The antibody Fv covered a surface of the cyclophilin TM1367-like domain-containing protein from unclassified Candidatus Bathyarchaeota that was built mainly from strands and loops and mixed aromatic, aliphatic and charged side chains. Every structure and every effect on binding described here was computed, and none was measured.

Target sequence: MAEPKRIRFKFEGVGSVLVEVKEEWNPKTAKRILDSLPLTGRAMRWGDEVYFDVGLNINEENSRVDMEVGEVAFWPPGSAICLFFGRTPVSISDKPRAYSPVNPFGVVVEGLETLKKVRGGETVTVEKA

Starting Fv: VH: QVQLQESGPGLVKPSETLSLTCTVSGFSINLYPWHWVRQAPGKGLEWLGVIFHGGLTVYNTPFTSRLTISVDTSKNQFSLKLSSVTAADTAVYYCARSGDRYFDHWGQGTLVTVSS VL: EIVLTQSPDFQSVTPKEKVTITCRASQSIDMNLHWYQQKPDQSPKLLIKHAFMLNSGIPSRFSGSGSGTDFTLTINSLEAEDAATYYCQQSDSVRFTFGQGTKLEIK

Predicted starting complex, target first:
């Protein structure tokens, strides 16, 4: 059985998060991100979401605002990768909700508790795992 | 380039409804949240509310009974209706777009006077 | 409601001096704070986003710092064109709020 691709987020001074890529969800988004690795950014915290600008121009694809805990997506307005782990300020339930439509492309498989420790301002790098 | 322009009557009688439209050019209204902000003469900025993708609205608490924000995607416009106005509603009204939760584009503003 | 209190309300300043404006939040807002400049009869202009990030096209004499409840906008070596009113805005809540403003005038 073919092994899914994985990427690692390293948050300086905090820890690492391992993400399994879901290429079928948004294949153009996933390819563009994978082909651009390694990526670097500065983490921002917004409720139970961590995100960072990666400087990529990727259009809306199969986008949505209603997310599940552990989902990872690209957010076109901010050129950002977002990691969702609980309620955001726009949530209407206990589930994460994006500020505006995002292109989901992965799920956290390890390090969900690490995200809760990201306060904002940390350097984050993204690389093949 | 994204441009926002407010339009509507500059004078509204007390107890009537203030109605403004913001026309968005250079960008599709569907991709971003859109806001109204006002500023009474000589006073600070006051956030009124936002309309999100899918039509969800959130209003500043004092305005929940009087304020309606709506969108017309076919015209690439969004609008404000504020009912039962008084002199306290005299202000410059701005439409604005939020990107990463800050206002990255503003309209020029339009003064609306509520004349008693 | 998240209340933002700016200090000072007004300051008369001399060109080439360093100017510091503060914004205090009524609860922690992490780094979800943004700064605007507004000149008379103009729309607000974004200066600093996310507490510390200089917006594109803004002169490097402007900087921001802080997190949690206490934030600072700094103008290093003030220029005459910086006479304006400055506002902070929080986005930690779905309902945004602004500080009351700080007016800078040139002596």
């Amino acid at each position: 059985m073919a092994e899914p691709k994985r990427i690692r987020f390293k948050f300086e001074g905090v820890g690492s998060v391992l993400v399994e890529v879901k290429e079928e969800w948004n294949p153009k988004t996933a390819k563009r991100i994978l082909d651009s690795l390694p990526l670097t950014g500065r983490a921002m915290r917004w409720g139970d979401e961590v995100y960072f600008d990666v400087g990529l121009n990727i259009n809306e694809e199969n986008s949505r605002v209603d997310m599940e805990v552990g989902e990872v997506a690209f957010w076109p307005p901010g050129s950002a990768i977002c990691l969702f782990f609980g309620r955001t300020p726009v949530s209407i339930s206990d589930k994460p909700r994006a500020y505006s439509p995002v292109n989901p492309f992965g799920v956290v498989v390890e390090g969900l508790e690490t995200l809760k420790k990201v306060r904002g301002g940390e350097t984050v790098t993204v690389e093949k795992a | 380039q994204v441009q926002l322009q407010e339009s509507g009557p500059g004078l509204v009688k007390p107890s009537e409804t203030l109605s403004l439209t913001c026309t968005v050019s250079g960008f599709s209204i569907n991709l971003y949240p859109w806001h109204w902000v006002r500023q009474a003469p000589g006073k600070g900025l006051e956030w009124l509310g936002v309309i999100f993708h899918g039509g969800l609205t959130v209003y500043n608490t004092p305005f929940t009974s009087r304020l309606t924000i709506s969108v017309d995607t076919s015209k690439n416009q969004f609008s404000l209706k504020l009912s039962s106005v008084t002199a306290a509603d005299t202000a410059v009204y701005y439409c604005a777009r939020s990107g990463d939760r800050y206002f990255d584009h503003w309209g020029q503003g339009t003064l609306v006077t509520v004349s008693s | 409601e998240i209340v933002l209190t700016q200090s000072p309300d007004f300051q008369s300043v001399t060109p080439k001096e360093k100017v510091t404006i503060t914004c205090r939040a009524s609860q922690s807002i992490d780094m979800n704070l943004h700064w605007y400049q507004q000149k008379p009869d103009q729309s607000p202009k974004l200066l600093i986003k996310h507490a510390f990030m200089l917006n594109s096209g803004i002169p490097s004499r402007f900087s921001g710092s802080g997190s949690g409840t206490d934030f600072t906008l700094t103008i290093n070596s003030l220029e005459a064109e910086d006479a304006a009113t400055y506002y902070c805005q929080q986005s930690d809540s779905v309902r945004f709020t602004f500080g009351q403003g700080t007016k800078l005038e040139i002596k």

Residues were numbered sequentially along each chain, without an antibody numbering scheme. Each trial was made on the current lead, initially the starting Fv, and compared with it.

Trial 1 made the light-chain swap V94Y in CDR-L3, where the valine rested against target V90. The variant was expected to be a much weaker binder. It could not be placed reliably on the target, so its contacts were unknown, but a tyrosine ring may have been too large for the space beside this target loop.

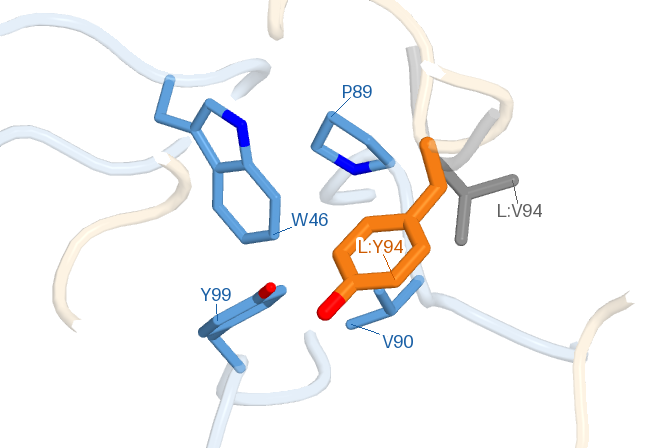
Light-chain V94Y is laid onto the earlier pose near target W46, P89, V90 and Y99, with the old side chain gray, the new one orange and target residues blue. Each close-up shows one of several predicted models, with close polar atoms joined by dashes; the description keeps to bonds found in a majority of the models.

Trial 2 combined heavy-chain S98G/light-chain S91R. The heavy-chain serine, in CDR-H3, lay against target Y99 and hydrogen-bonded to it, while the light-chain serine, in CDR-L3, bonded through its backbone to target W46. Much weaker binding was predicted, and no dependable pose emerged. Glycine removed a hydroxyl and arginine added bulk and charge, so either swap could have been responsible.

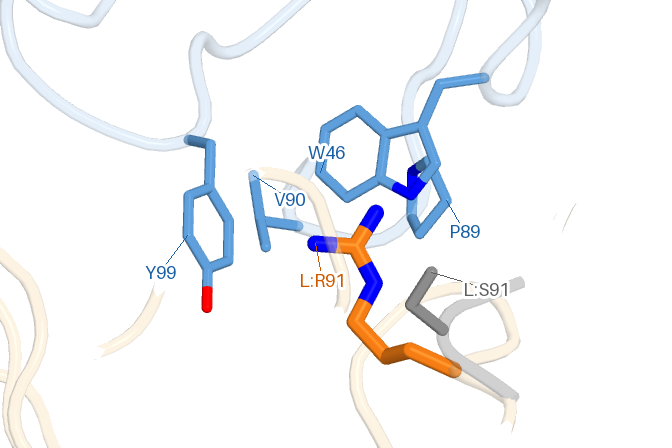
Light-chain S91R is overlaid on the earlier pose with target W46, P89, V90 and Y99.

In trial 3, light-chain D30R replaced a CDR-L1 aspartate that only grazed target R45 and R119. This design was expected to be a stronger binder and became the current lead. The new arginine lay against target R45, bringing two positive charges close together. Arginines can stack through their flat guanidinium groups, and the added contact perhaps outweighed the repulsion.

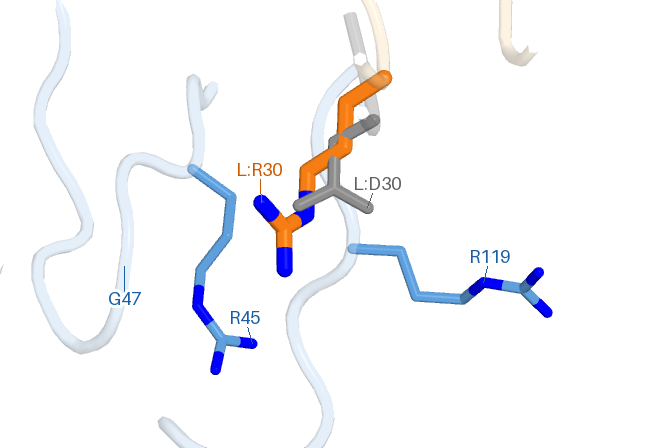
Light-chain D30R is shown with target R45, G47 and R119.

Trial 4 introduced heavy-chain S28N/light-chain M31L. The serine, in CDR-H1, had no consistent contact with the target, and the methionine, in CDR-L1, brushed target G120 and G121. The pair gave a stronger predicted binder, and both swaps were carried forward. The asparagine made no steady contact either, whereas the leucine settled against target M44 and G120. Better hydrophobic packing by leucine was the likelier explanation, although neither swap was tested alone.

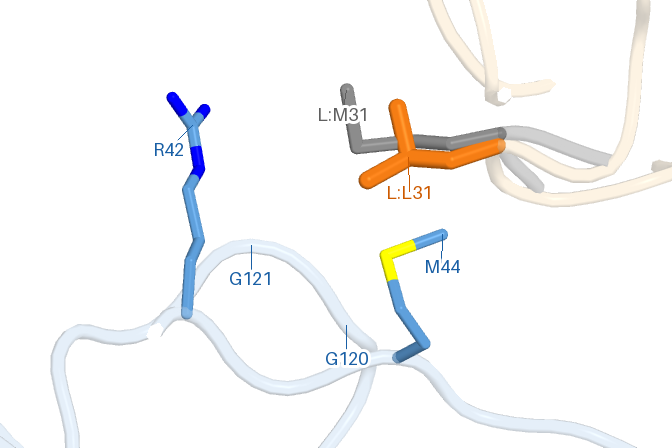
Light-chain M31L appears beside target R42, M44, G120 and G121.

Trial 5 tested heavy-chain H53F in CDR-H2, where the histidine contacted target V65 and P101. The result was expected to be a far weaker binder than the current lead. With no trustworthy pose, contacts could not explain the drop. Phenylalanine is somewhat larger and lacks the ring nitrogens, so size or polarity may have mattered.

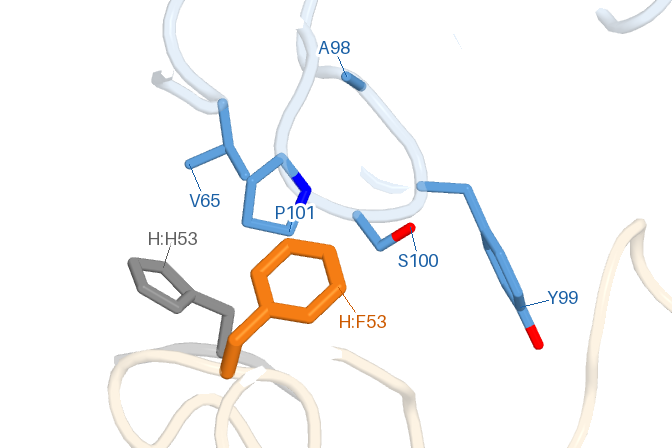
Heavy-chain H53F is placed on the earlier pose among target V65, A98, Y99, S100 and P101.

Heavy-chain Y32L, in trial 6, changed a CDR-H1 tyrosine that leaned on target P77, a helical residue. Predicted binding fell sharply, and the complex could not be modelled with confidence. A branched, wholly nonpolar side chain was possibly a poor substitute for a flat one with a polar tip.

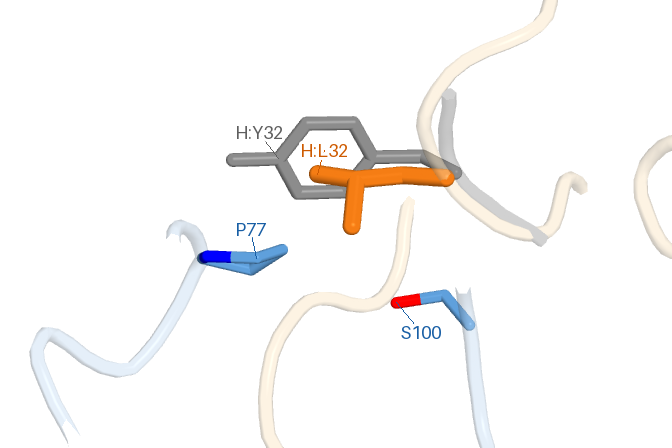
Heavy-chain Y32L is superimposed on the earlier pose next to target P77 and S100.

Trial 7 made heavy-chain G99F at a CDR-H3 glycine in marginal contact with target W75 and Y99. A much weaker binder was expected. The phenylalanine met target V90 instead, in an altered pose, which suggested that the original arrangement had no room for a ring at this position.

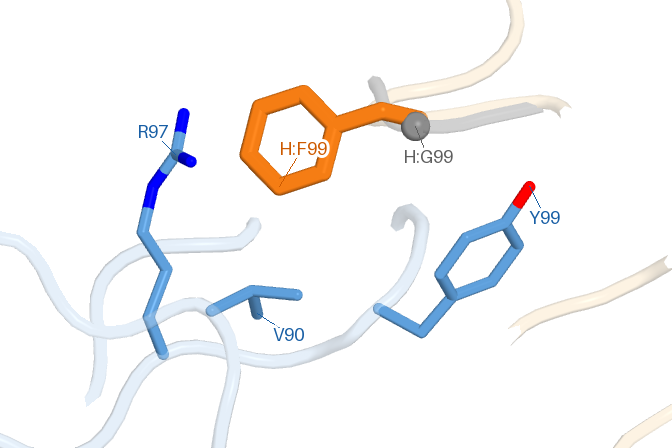
Heavy-chain G99F is shown with target V90, R97 and Y99, with the old binder laid onto the new pose.

In trial 8, light-chain H50W replaced a CDR-L2 histidine that sat against target M44. This variant, too, was expected to be a far weaker binder. The tryptophan found no stable contact, and light-chain L31 also lost its hold on target M44. The larger ring probably did not fit and displaced this part of the light chain.

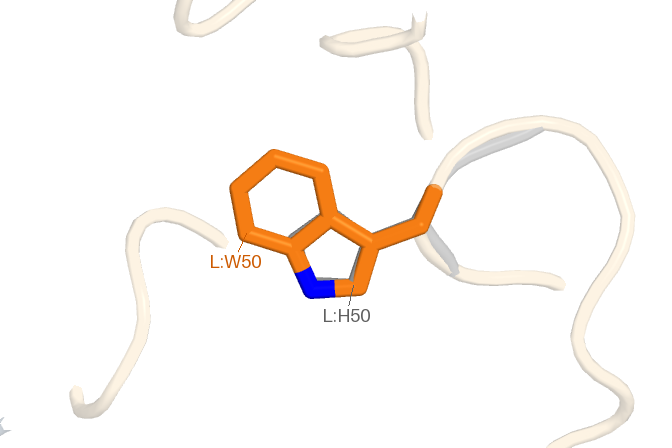
Light-chain H50W is shown with the old binder laid onto the new pose and no target residue near enough to draw.

Trial 9 paired heavy-chain L56K/light-chain D92L. The CDR-H2 leucine contacted target I92, and the CDR-L3 aspartate skimmed target W46 and P89. Together the swaps gave a much weaker predicted binder. The lysine ended up near the like charge of target R97, while the new leucine made a backbone hydrogen bond to target W46. Heavy-chain R101 gained a hydrogen bond to target Y51, but heavy-chain F52, H53 and S98 lost their packing against target V90, V65 and Y99, respectively. Trading a hydrophobic contact for repulsion was a plausible cause, though the two swaps were not separated.

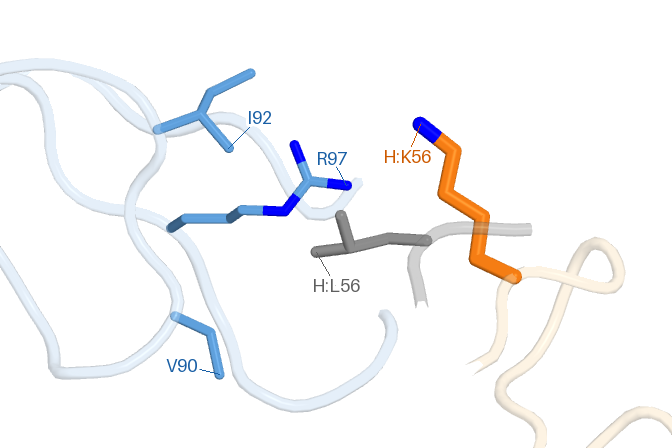
Heavy-chain L56K is drawn with target V90, I92 and R97.

Trial 10 made heavy-chain D100N in CDR-H3, where the aspartate hydrogen-bonded to target Y51 and lay against both that ring and target W75. The variant was expected to be a stronger binder and took over as the current lead. Asparagine kept the same contacts, so these did not explain the gain. A neutral amide may have been less costly to bury against aromatic rings than a carboxylate.

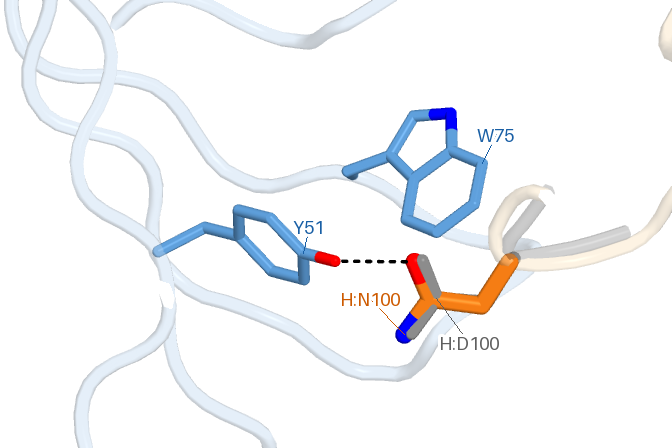
Heavy-chain D100N is shown beside target Y51 and W75.

Trial 11 tested heavy-chain Y32N/light-chain D92Q, changing the tyrosine on target P77 and the aspartate at the edge of target W46 and P89. Expected binding was about the same, and the current lead was retained. Both new residues kept the contacts of the old ones. Heavy-chain P33 gained contact with target S100, light-chain H50 reached target Y51, and light-chain R30 bonded to the backbone of target R119. Meanwhile, heavy-chain L56 left target I92, and heavy-chain N100 lost its hydrogen bond to target Y51. These shifts may have cancelled out, and an aromatic ring at heavy-chain position 32 appeared dispensable in this pairing.

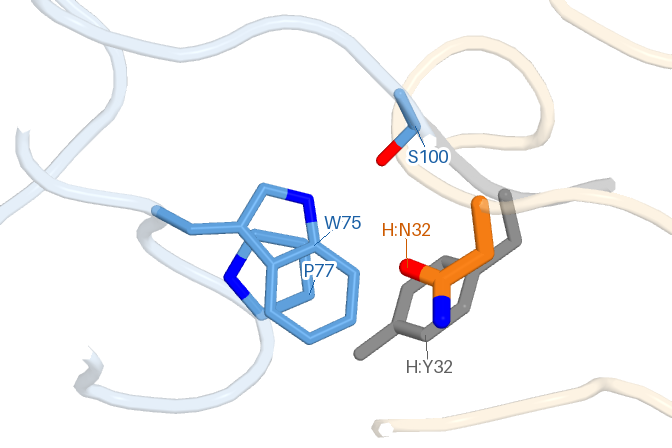
Heavy-chain Y32N appears with target W75, P77 and S100.

In trial 12, heavy-chain P33Y replaced the CDR-H1 proline that rested on target Y99. The prediction was for a much weaker binder. The tyrosine still touched target Y99 and added a hydrogen bond to its backbone, but heavy-chain Y32, F52 and L56 parted from target P77, Y99 and I92, respectively. The bulkier residue seemed to make its own contacts at its neighbours' expense.

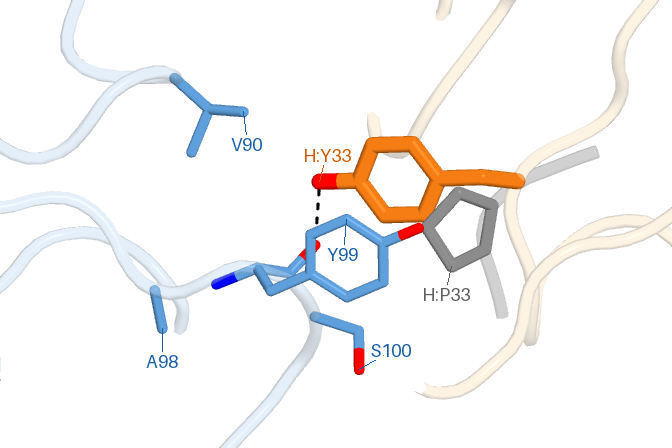
Heavy-chain P33Y is shown among target V90, A98, Y99 and S100.

Trial 13 introduced heavy-chain F52E in CDR-H2, where the phenylalanine spanned target V90 and Y99. This design was expected to bind far more weakly. The glutamate formed a salt bridge with target R97, while heavy-chain L56 lost target I92 and light-chain V94 lost target P89. The ion pair apparently could not repay the loss of nonpolar packing.

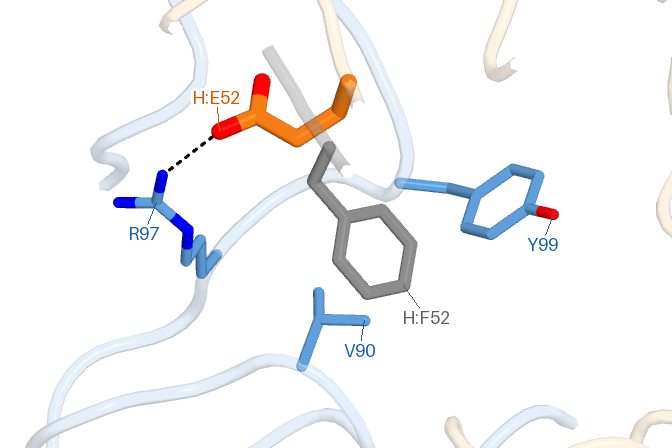
Heavy-chain F52E is drawn alongside target V90, R97 and Y99.

Trial 14 combined heavy-chain Y32R/light-chain S93G, at the tyrosine on target P77 and a CDR-L3 serine that lightly touched target P89. A weaker binder was expected, and neither swap was kept. The arginine stayed on target P77 and formed a salt bridge with target E60, while the glycine remained in faint contact with target P89. Heavy-chain R101 gained packing against target W75, but packing was lost between heavy-chain N100 and target Y51 and between light-chain L31 and target G120. Those losses, or a more flexible CDR-L3, may have outweighed the salt bridge; the effect could not be assigned to either swap.

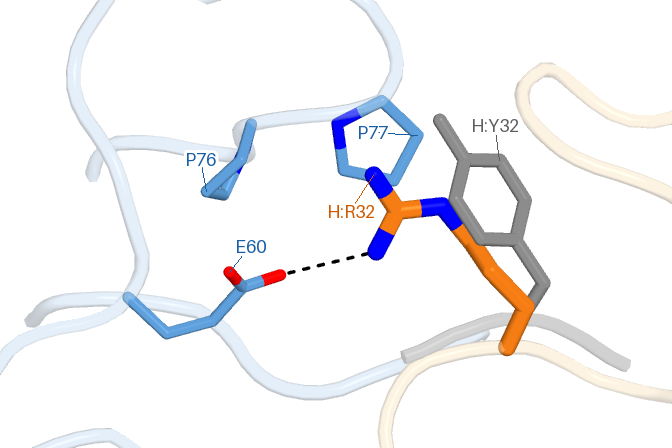
Heavy-chain Y32R is shown near target E60, P76 and P77.

The best design overall came from trial 10 and carried heavy-chain S28N/D100N and light-chain D30R/M31L. It was expected to be a much stronger binder than the starting Fv, and its interface was predicted with confidence.

Final Fv: VH: QVQLQESGPGLVKPSETLSLTCTVSGFNINLYPWHWVRQAPGKGLEWLGVIFHGGLTVYNTPFTSRLTISVDTSKNQFSLKLSSVTAADTAVYYCARSGNRYFDHWGQGTLVTVSS VL: EIVLTQSPDFQSVTPKEKVTITCRASQSIRLNLHWYQQKPDQSPKLLIKHAFMLNSGIPSRFSGSGSGTDFTLTINSLEAEDAATYYCQQSDSVRFTFGQGTKLEIK

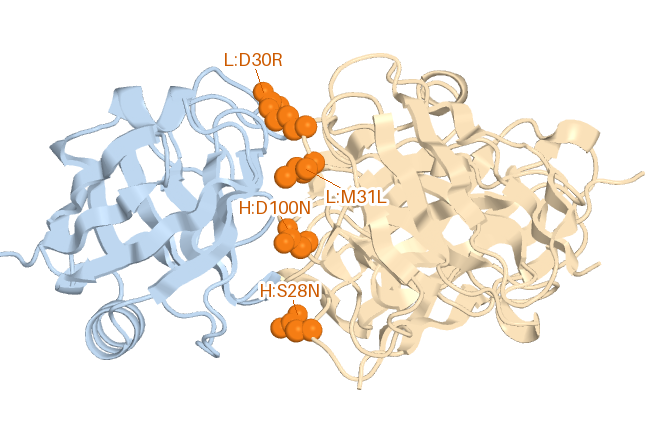
The whole final complex is shown with the target pale blue, the binder pale orange and the side chains that differ from the start as orange spheres.

Overall, the predictions favored a binder that fitted closely around the target's aromatic residues. Target Y99 was held by compact heavy-chain P33, hydrogen-bonding heavy-chain S98 and aromatic heavy-chain F52, with glycine preferred to a ring at heavy-chain position 99. Target Y51 and W75 suited a neutral amide at heavy-chain position 100. Heavy-chain R101, which was never varied, lay against target W46, Y51 and Y99 and paired with target E49.

Around this centre, the favored design placed nonpolar side chains on nonpolar patches: light-chain L31 on target M44, light-chain V94 on target P89 and V90, and heavy-chain L56 on target I92. It kept histidines at heavy-chain position 53 and light-chain position 50, a small serine at light-chain position 91 beside target W46, and arginine at light-chain position 30 against target R45. Heavy-chain position 32, on target P77, accepted tyrosine or, in a paired swap, asparagine, but not leucine. The predictions argued against adding bulky rings at close-fitting positions and against giving up hydrophobic contacts for charge, even where a new salt bridge formed.